A tyrosine on a loop of the target, a YugN family protein from Sporosarcina, meets both chains of the starting antibody Fv. All structures and outcomes here come from computation, and none from experiment.

Target: MDFINTGLEDISVTFPIAKEVAAKYDLVLAGQWDYERVTFDKKYTVAEGIYYLRVYAITPGGDIGSNDAVLEFITPQLGKHYYPHGVEYGEDEFYPPFVVNDCKKTIAAFVKDLQAVNLK

Starting Fv: VH: QVQLQQSGPEVVKPGASVKMSCKASGYSITEYAMHWVRQKPGQGLDWIGYIDLKNALIDYDEKFKGKATLTSDTSTSTAYMELSSLRSEDTAVYYCARDGDDDSDQLGFYYWGQGTLVTVSS VL: DIVMTQSPDSLAVSLGERVTMNCKSSQSLFLSRYNKNALAWYQQKPGQSPKLLIYWASTRASGVPDRFSGSGSGTDFTLTISSVQAEDVAVYYCQQNQLPLTFGGGTKLEIK

Modelled complex:
């Protein structure tokens, strides 16, 4: 499930600021990041299984890990984790409504806080 | 041939941190999840957590959140676990283990490191 | 968390005997997506790392002798050694393979 028109794609902030603000909303660094890409994850463990809200960001400078790294966000996703294969994001997957609603609230709050420090 | 070579034993004092390594060969660590397992002396196996670089996932058993930190360096094909605020009850052998031979069909740890003994003593 | 309970805690048998040991889970391990039970069995000999014996409850891992077999479904699982050999002296662990992963307490096998 993709979350479109959130305002997140209009945000540019430094990596340390993004990480600090993300932590307020239980968005933590995912299992892999490199000098060009980072993902922030919020995990949901519910009766239907394990779901991840995934907030993706890239840096044009390839400098993730630097205090000066500037992130640009892309469309975040909600997916269901099928261990060990991966995460399914398809529209035919079942997403519990209360999880979807919490994702929308989380993204909206994250965007609102980042607007105060937006470099764009 | 797949091998997992772990770093040597550590003797540390309470309150210290230790960072151990698991060097993978015979496959790319970006293709399979790496798990970590604790075994206290004379006791059973405890799952600590895993890192899945293919899907960019990381997770921990609740009792190891804030205690263990899992990272990887793809350029050296090496997975790491750091344990913080060590206490005497953290004395154990720590294993790295890889998820099986076929990532679509196998659920189980087919490859294991030799273990890293961490001794926490005053 | 899914609790895994193994029984017996230990057993001693003569060479060539058939051995069974049990593993129970606190909830069903059946995965409808795979039509299989997410359960593995490991052997750990003294001073060694664990070795995978069985996965998907009944599938023998590569290189594991035919005398080892797994059975069961849902919450009740069994590891069987059809004719115990001297090299089978070990602790046997079951593991459920849904996150967070959990192990049973082990069954120690000894030869009389």
């Amino acid at each position: 499930m993709d979350f479109i028109n959130t305002g997140l794609e209009d945000i540019s902030v430094t990596f340390p600021i993004a990480k600090e603000v993300a932590a307020k909303y239980d968005l933590v660094l995912a299992g892999q990041w490199d000098y060009e890409r980072v993902t922030f994850d919020k995990k949901y463990t519910v009766a239907e299984g394990i779901y991840y809200l995934r907030v993706y960001a890239i840096t044009p400078g390839g400098d993730i890990g630097s205090n000066d790294a500037v992130l640009e966000f892309i469309t975040p996703q909600l997916g269901k984790h099928y261990y060990p294969h991966g995460v399914e994001y398809g529209e035919d997957e079942f997403y519990p409504p209360f999880v979807v609603n919490d994702c929308k609230k989380t993204i909206a709050a994250f965007v609102k806080d980042l607007q105060a420090v937006n470099l764009k | 041939q797949v091998q997992l070579q772990q770093s040597g034993p550590e003797v540390v004092k309470p309150g210290a941190s230790v960072k151990m390594s698991c060097k993978a060969s015979g496959y790319s660590i970006t293709e399979y999840a790496m798990h970590w397992v604790r075994q206290k002396p004379g006791q059973g196996l405890d799952w600590i957590g895993y890192i899945d670089l293919k899907n960019a996932l990381i997770d921990y058993d609740e009792k190891f959140k804030g205690k263990a930190t899992l990272t990887s360096d793809t350029s050296t094909s090496t997975a790491y676990m750091e344990l913080s605020s060590l206490r005497s009850e953290d004395t154990a052998v720590y294993y790295c283990a890889r998820d099986g031979d076929d990532d679509s069909d196998q659920l189980g740890f087919y490859y294991w490191g030799q273990g890293t003994l961490v001794t926490v003593s005053s | 968390d899914i609790v895994m309970t193994q029984s017996p805690d230990s057993l001693a048998v003569s060479l060539g005997e058939r051995v069974t040991m049990n593993c129970k889970s606190s909830q069903s391990l059946f995965l409808s997506r795979y039509n299989k039970n997410a359960l593995a069995w490991y052997q750990q000999k003294p001073g060694q790392s664990p070795k995978l014996l069985i996965y998907w409850a009944s599938t023998r891992a590569s290189g594991v002798p035919d005398r080892f077999s797994g059975s069961g479904s849902g919450t009740d699982f069994t590891l069987t050694i059809s004719s115990v050999q001297a090299e089978d002296v070990a602790v046997y662990y079951c593991q459920q393979n849904q996150l967070p992963l959990t192990f049973g307490g082990g069954t120690k096998l000894e030869i009389k």

That tyrosine is Y83, which touches HC H35, HC Y50, HC L107 and LC L99. HC and LC mark the binder's heavy and light chains, each numbered sequentially, and unprefixed residues are the target's. Each candidate modifies the baseline, the best design so far.

## Candidate 1

HC I51 in CDR-H2 has no steady contact, while LC R33 in CDR-L1 lies against Y82 and forms a salt bridge with E88. What does HC I51Y + LC R33Y do?

Prediction: The candidate is expected to be a stronger binder and becomes the baseline. HC Y51 reaches G31 and hydrogen-bonds to the Q32 backbone, while HC K54 and HC A56 gain contacts nearby. LC Y33 keeps Y82. Closer CDR-H2 contact may outweigh the lost salt bridge.

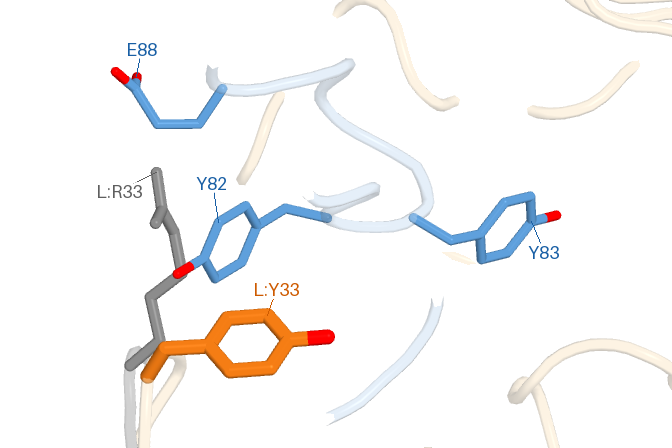
LC R33Y beside Y82, Y83 and E88, with the old side chain gray, the new one orange and target residues blue. Throughout, dashed lines are the polar contacts of just the one model drawn; the description keeps to bonds found in a majority of the models.

## Candidate 2

HC A56 touches G31, Q32 and W33, and its backbone bonds to G31 and R54. LC L101 in CDR-L3 grazes Y83. How does HC A56L + LC L101F compare?

Prediction: It ties in silico, so the baseline stays. HC L56 keeps the same partners and LC F101 packs against Y83. Lost hydrogen bonds to W33 and H85 may offset the added packing.

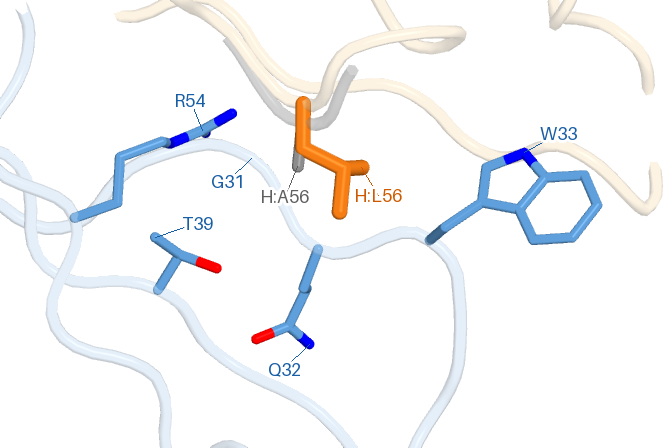
HC A56L with G31, Q32, W33 and R54.

## Candidate 3

HC Y51 contacts G31 and the Q32 backbone, and HC S104 in CDR-H3 brushes H85. What follows from HC Y51I + HC S104K?

Prediction: A predicted loss, and neither swap is kept. HC I51 loses the Q32 bond, the neighboring gains of candidate 1 vanish, and HC K104 finds no steady partner. This suggests the tyrosine helps seat CDR-H2, though the lysine may also cost something.

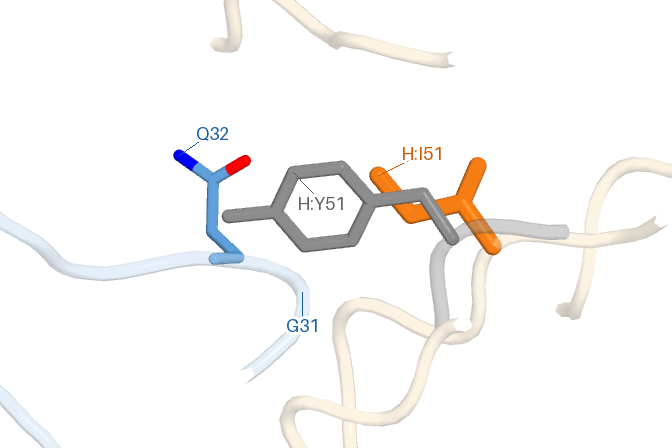
HC Y51I near G31 and Q32.

## Candidate 4

In CDR-H3, HC D99 hydrogen-bonds to Y83 and HC D102 has no steady partner. What is the effect of HC D99N + HC D102I?

Prediction: The pair is expected to enhance affinity and is carried forward. HC N99 retains the bond, and HC I102 settles against P84 and H85, although contacts with Q32 and W33 weaken. Nonpolar packing and less charge beside these rings could each help.

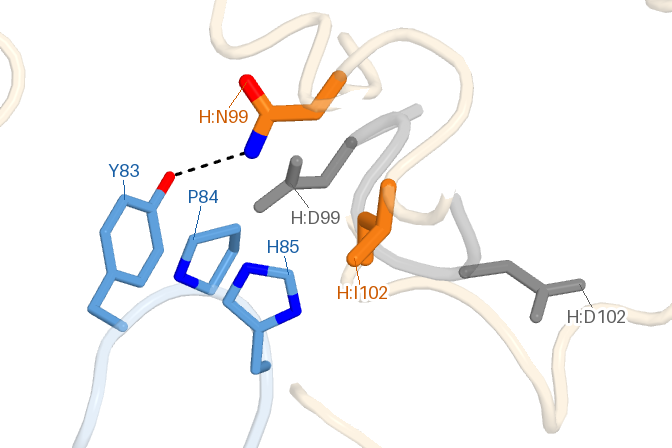
HC D99N + HC D102I by Y83, P84 and H85.

## Candidate 5

The backbone of HC L53 in CDR-H2 bonds to W33, and LC L99 in CDR-L3 rests on Y83. How does HC L53H + LC L99V fare?

Prediction: It outperforms the baseline in silico and replaces it. HC H53 only skims Q32 and W33, and LC V99 still meets Y83. The benefit may be indirect, since HC K54 regains its backbone bond to W33 and HC A56 its contact with Q32.

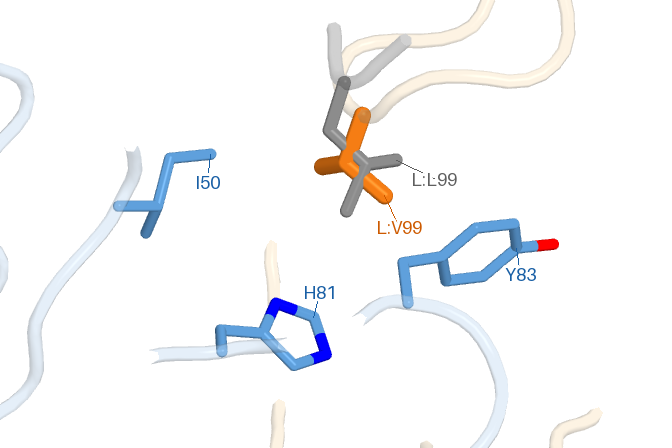
LC L99V with I50, H81 and Y83.

## Candidate 6

HC A56 sits against G31, Q32 and W33, while HC D105 in CDR-H3 grazes H85. What does HC A56E + HC D105Y bring?

Prediction: A large predicted loss, so both swaps are dropped. HC E56 forms a salt bridge with R37 but gives up its packing, and HC Y105 lies against H85. Position 56 accepted leucine, so charge seems a likelier problem than size, but the tyrosine could also be responsible.

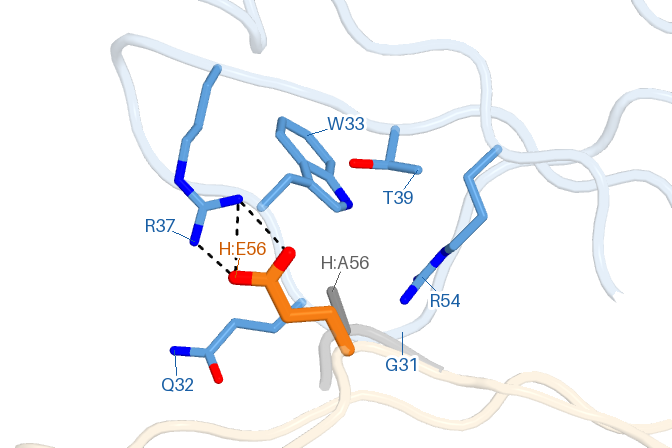
HC A56E among G31, Q32, W33, R37 and R54.

## Candidate 7

HC H53 lightly touches Q32 and W33, and HC L57 in CDR-H2 nestles against Y52, R54 and H81. What happens with HC H53D + HC L57F?

Prediction: This is expected to be a much weaker binder, and the baseline holds. No reliable bound structure emerges, so contacts cannot explain the result. The ring may fit poorly, or the new charge may disturb the loop.

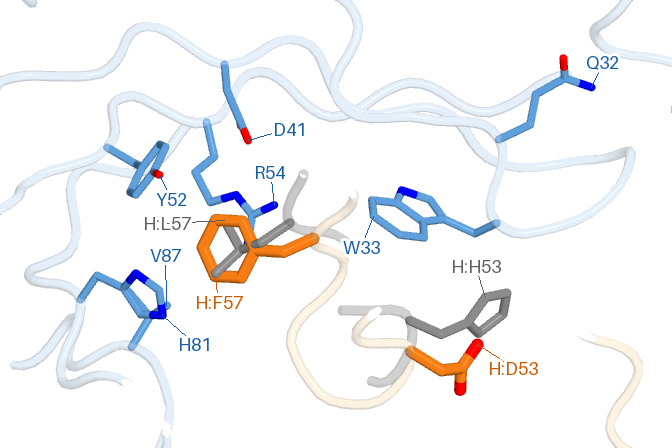
HC H53D + HC L57F with Q32, W33, Y52, R54 and H81.

## Candidate 8

HC F109 in CDR-H3 has no steady target contact, and LC L101 just reaches Y83. Where does HC F109Y + LC L101R land?

Prediction: It underperforms badly in silico and is set aside. The model cannot place the Fv with confidence. Leucine and phenylalanine both serve at LC 101, so burying a charge near Y83 is one possible cause.

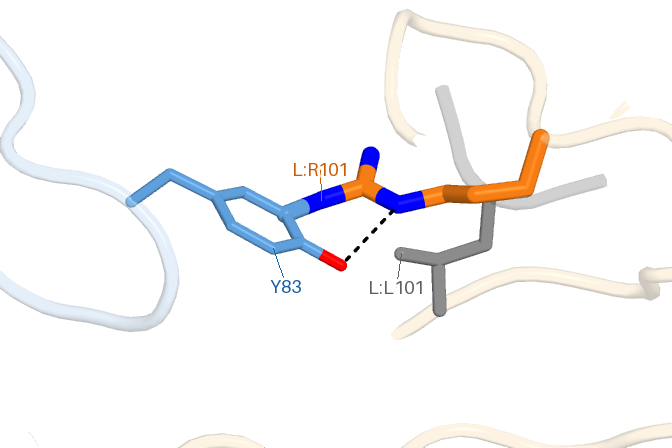
LC L101R beside Y83.

## Candidate 9

HC Y50 in CDR-H2 packs against Y83, and HC D105 is at the fringe of H85. What comes of HC Y50W + HC D105F?

Prediction: The swaps are expected to reduce affinity sharply and are discarded. HC W50 adds contact with H81 and HC F105 meets H85, but HC I102 leaves P84. As in candidate 6, a ring at HC 105 may shift CDR-H3 unfavorably, though neither candidate isolates it.

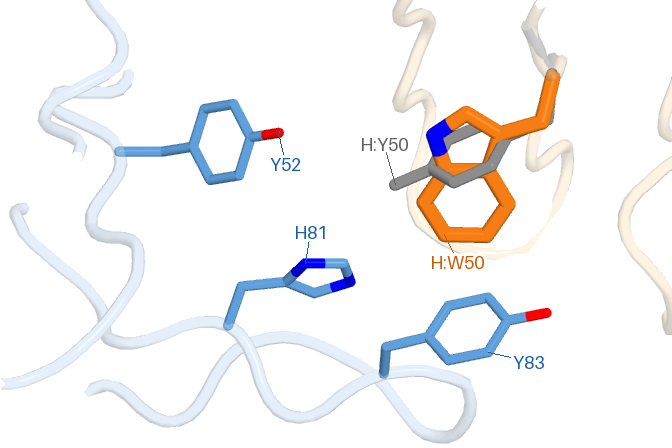
HC Y50W with Y52, H81 and Y83.

## Candidate 10

LC Y34 in CDR-L1 both packs against and hydrogen-bonds to H85, while LC V99 touches Y83. What does LC Y34F + LC V99I change?

Prediction: Expected affinity stays about level, as does the baseline. Both new residues keep their packing, while the bonds from LC 34 and HC N55 to H85 disappear. The ring at LC 34 apparently matters more than its hydroxyl.

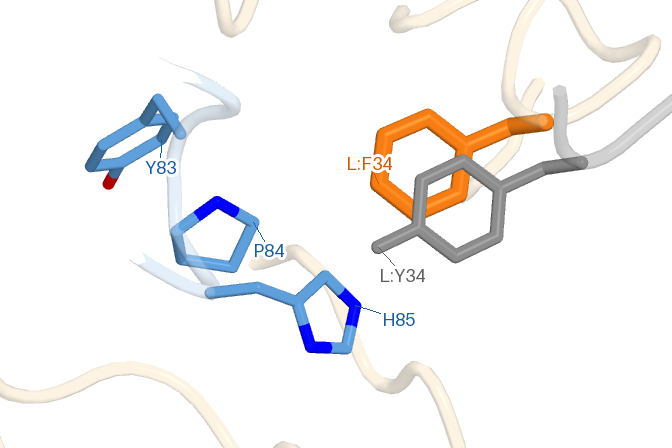
LC Y34F near Y83, P84 and H85.

## Candidate 11

HC L57 contacts Y52, R54 and H81, and HC L107 in CDR-H3 covers Y83 and P84. How does HC L57F + HC L107M perform?

Prediction: A steep predicted loss, with no trustworthy binding arrangement, leaves the baseline in place. HC L57F is shared with candidate 7, which points to a poor fit for the ring without clearing the methionine.

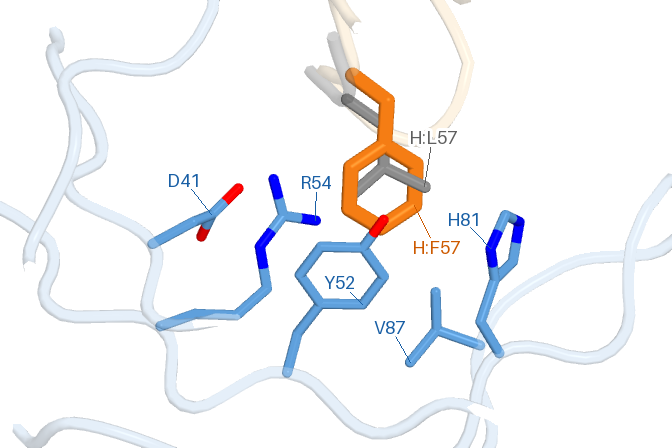
HC L57F with Y52, R54, H81 and V87.

## Candidate 12

HC Y32 in CDR-H1 has no steady partner, and LC V99 lies against Y83. What results from HC Y32V + LC V99L?

Prediction: There is no clear change in silico, and neither swap is adopted. HC V32 makes no steady contact either, LC L99 keeps Y83, and CDR-H2 loses some contact with Q32 and W33. LC 99 seems tolerant, hinting that HC L53H mattered more in candidate 5.

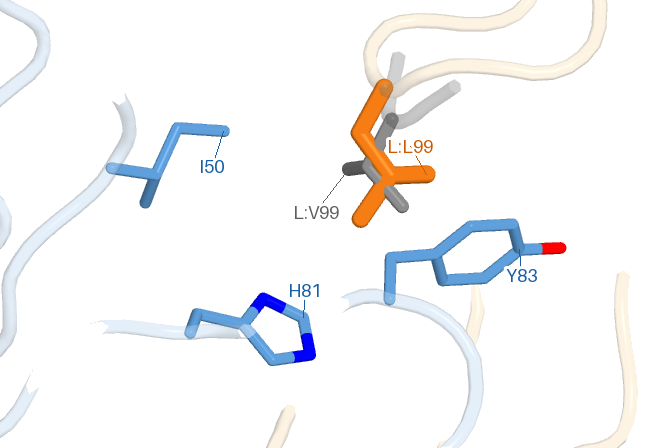
LC V99L with I50, H81 and Y83.

## Candidate 13

HC Y50 rests on Y83, and HC L57 on Y52, R54 and H81. What is the outcome of HC Y50E + HC L57I?

Prediction: The candidate is expected to be a far weaker binder and is not kept. Its docking is too uncertain to give contacts. Glutamate trades an aromatic surface for a charge, and isoleucine branches closer to the backbone than leucine, so either could spoil the fit.

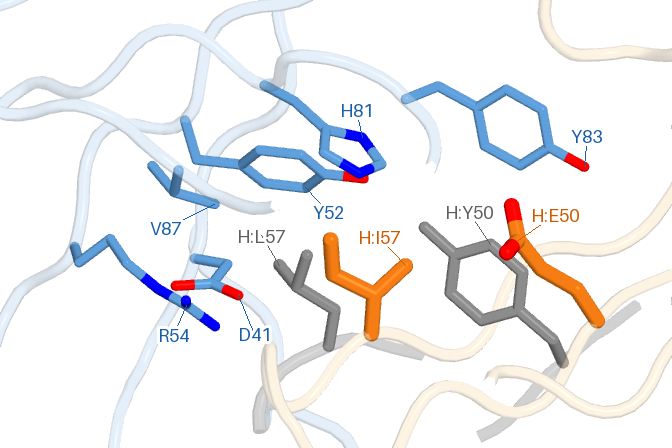
HC Y50E + HC L57I with Y52, R54, H81 and Y83.

## Candidate 14

HC H53 skims Q32 and W33, while HC I102 spans P84 and H85. What does HC H53L + HC I102Y yield?

Prediction: It underperforms in silico, so the baseline remains. HC Y102 keeps P84 but misses H85, and HC L53 brushes only Q32. The two CDR-H2 contacts recovered in candidate 5 disappear, so both loops may fit less well.

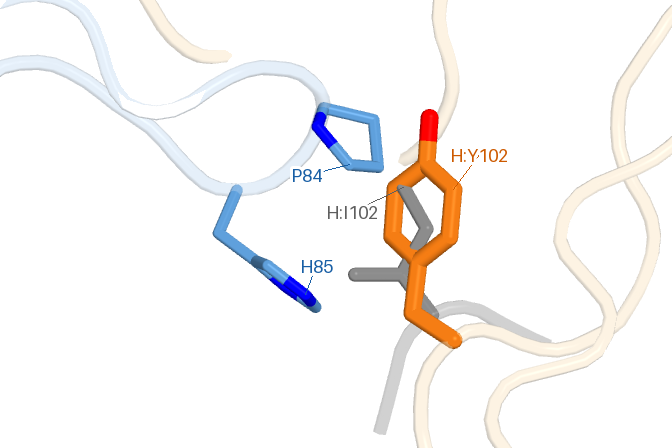
HC I102Y beside P84 and H85.

## Candidate 15

HC Y51 bonds to the Q32 backbone, and HC L107 packs against Y83 and P84. What follows from HC Y51K + HC L107T?

Prediction: The pair is expected to reduce affinity and is dropped. HC K51 loses that bond, HC T107 reaches only P84, and HC N55 loses its bond to H85. Lysine probably cannot stand in for the tyrosine, and threonine may be too short to cover Y83.

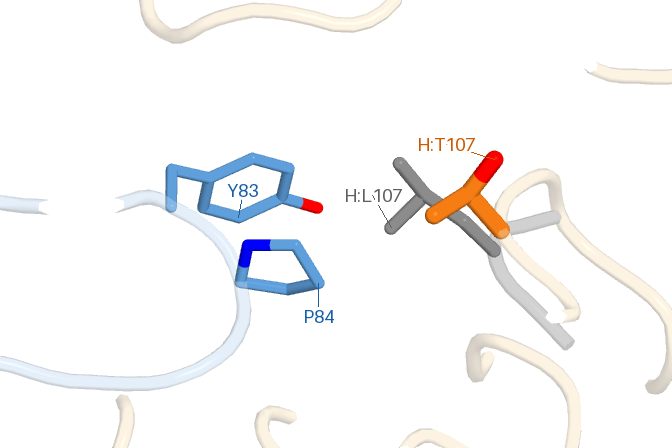
HC L107T by Y83 and P84.

## What the target wants

Candidate 5 is the best design, with a large predicted gain over the start. It carries HC I51Y + HC L53H + HC D99N + HC D102I + LC R33Y + LC L99V.

Final Fv: VH: QVQLQQSGPEVVKPGASVKMSCKASGYSITEYAMHWVRQKPGQGLDWIGYYDHKNALIDYDEKFKGKATLTSDTSTSTAYMELSSLRSEDTAVYYCARNGDIDSDQLGFYYWGQGTLVTVSS VL: DIVMTQSPDSLAVSLGERVTMNCKSSQSLFLSYYNKNALAWYQQKPGQSPKLLIYWASTRASGVPDRFSGSGSGTDFTLTISSVQAEDVAVYYCQQNQVPLTFGGGTKLEIK

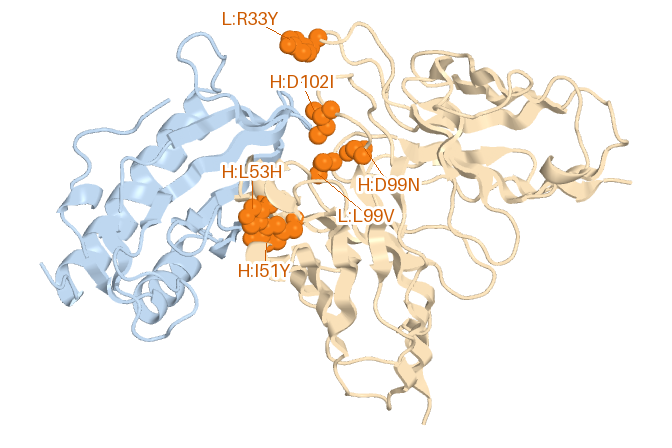
The final complex, with the target pale blue, the binder pale orange and side chains that differ from the start as orange spheres.

The predictions favor enclosing Y83, P84 and H85 in uncharged side chains. HC H35 and HC N99 supply hydrogen bonds to Y83, while HC Y50, HC I102 and HC L107 provide packing. Tyrosine or phenylalanine suits LC 34, and valine, leucine or isoleucine suits LC 99.

CDR-H2 holds the other part of the site, with backbone bonds to G31, W33 and R54 and a salt bridge from HC D59 to K43. The models prefer tyrosine at HC 51, histidine at HC 53, alanine or leucine at HC 56, and leucine at HC 57.

They disfavor replacing HC Y50, HC L57 or HC L107, adding charge at HC 53, HC 56 or LC 101, and placing a ring at HC 105. Since every swap came paired with another, each preference remains an inference.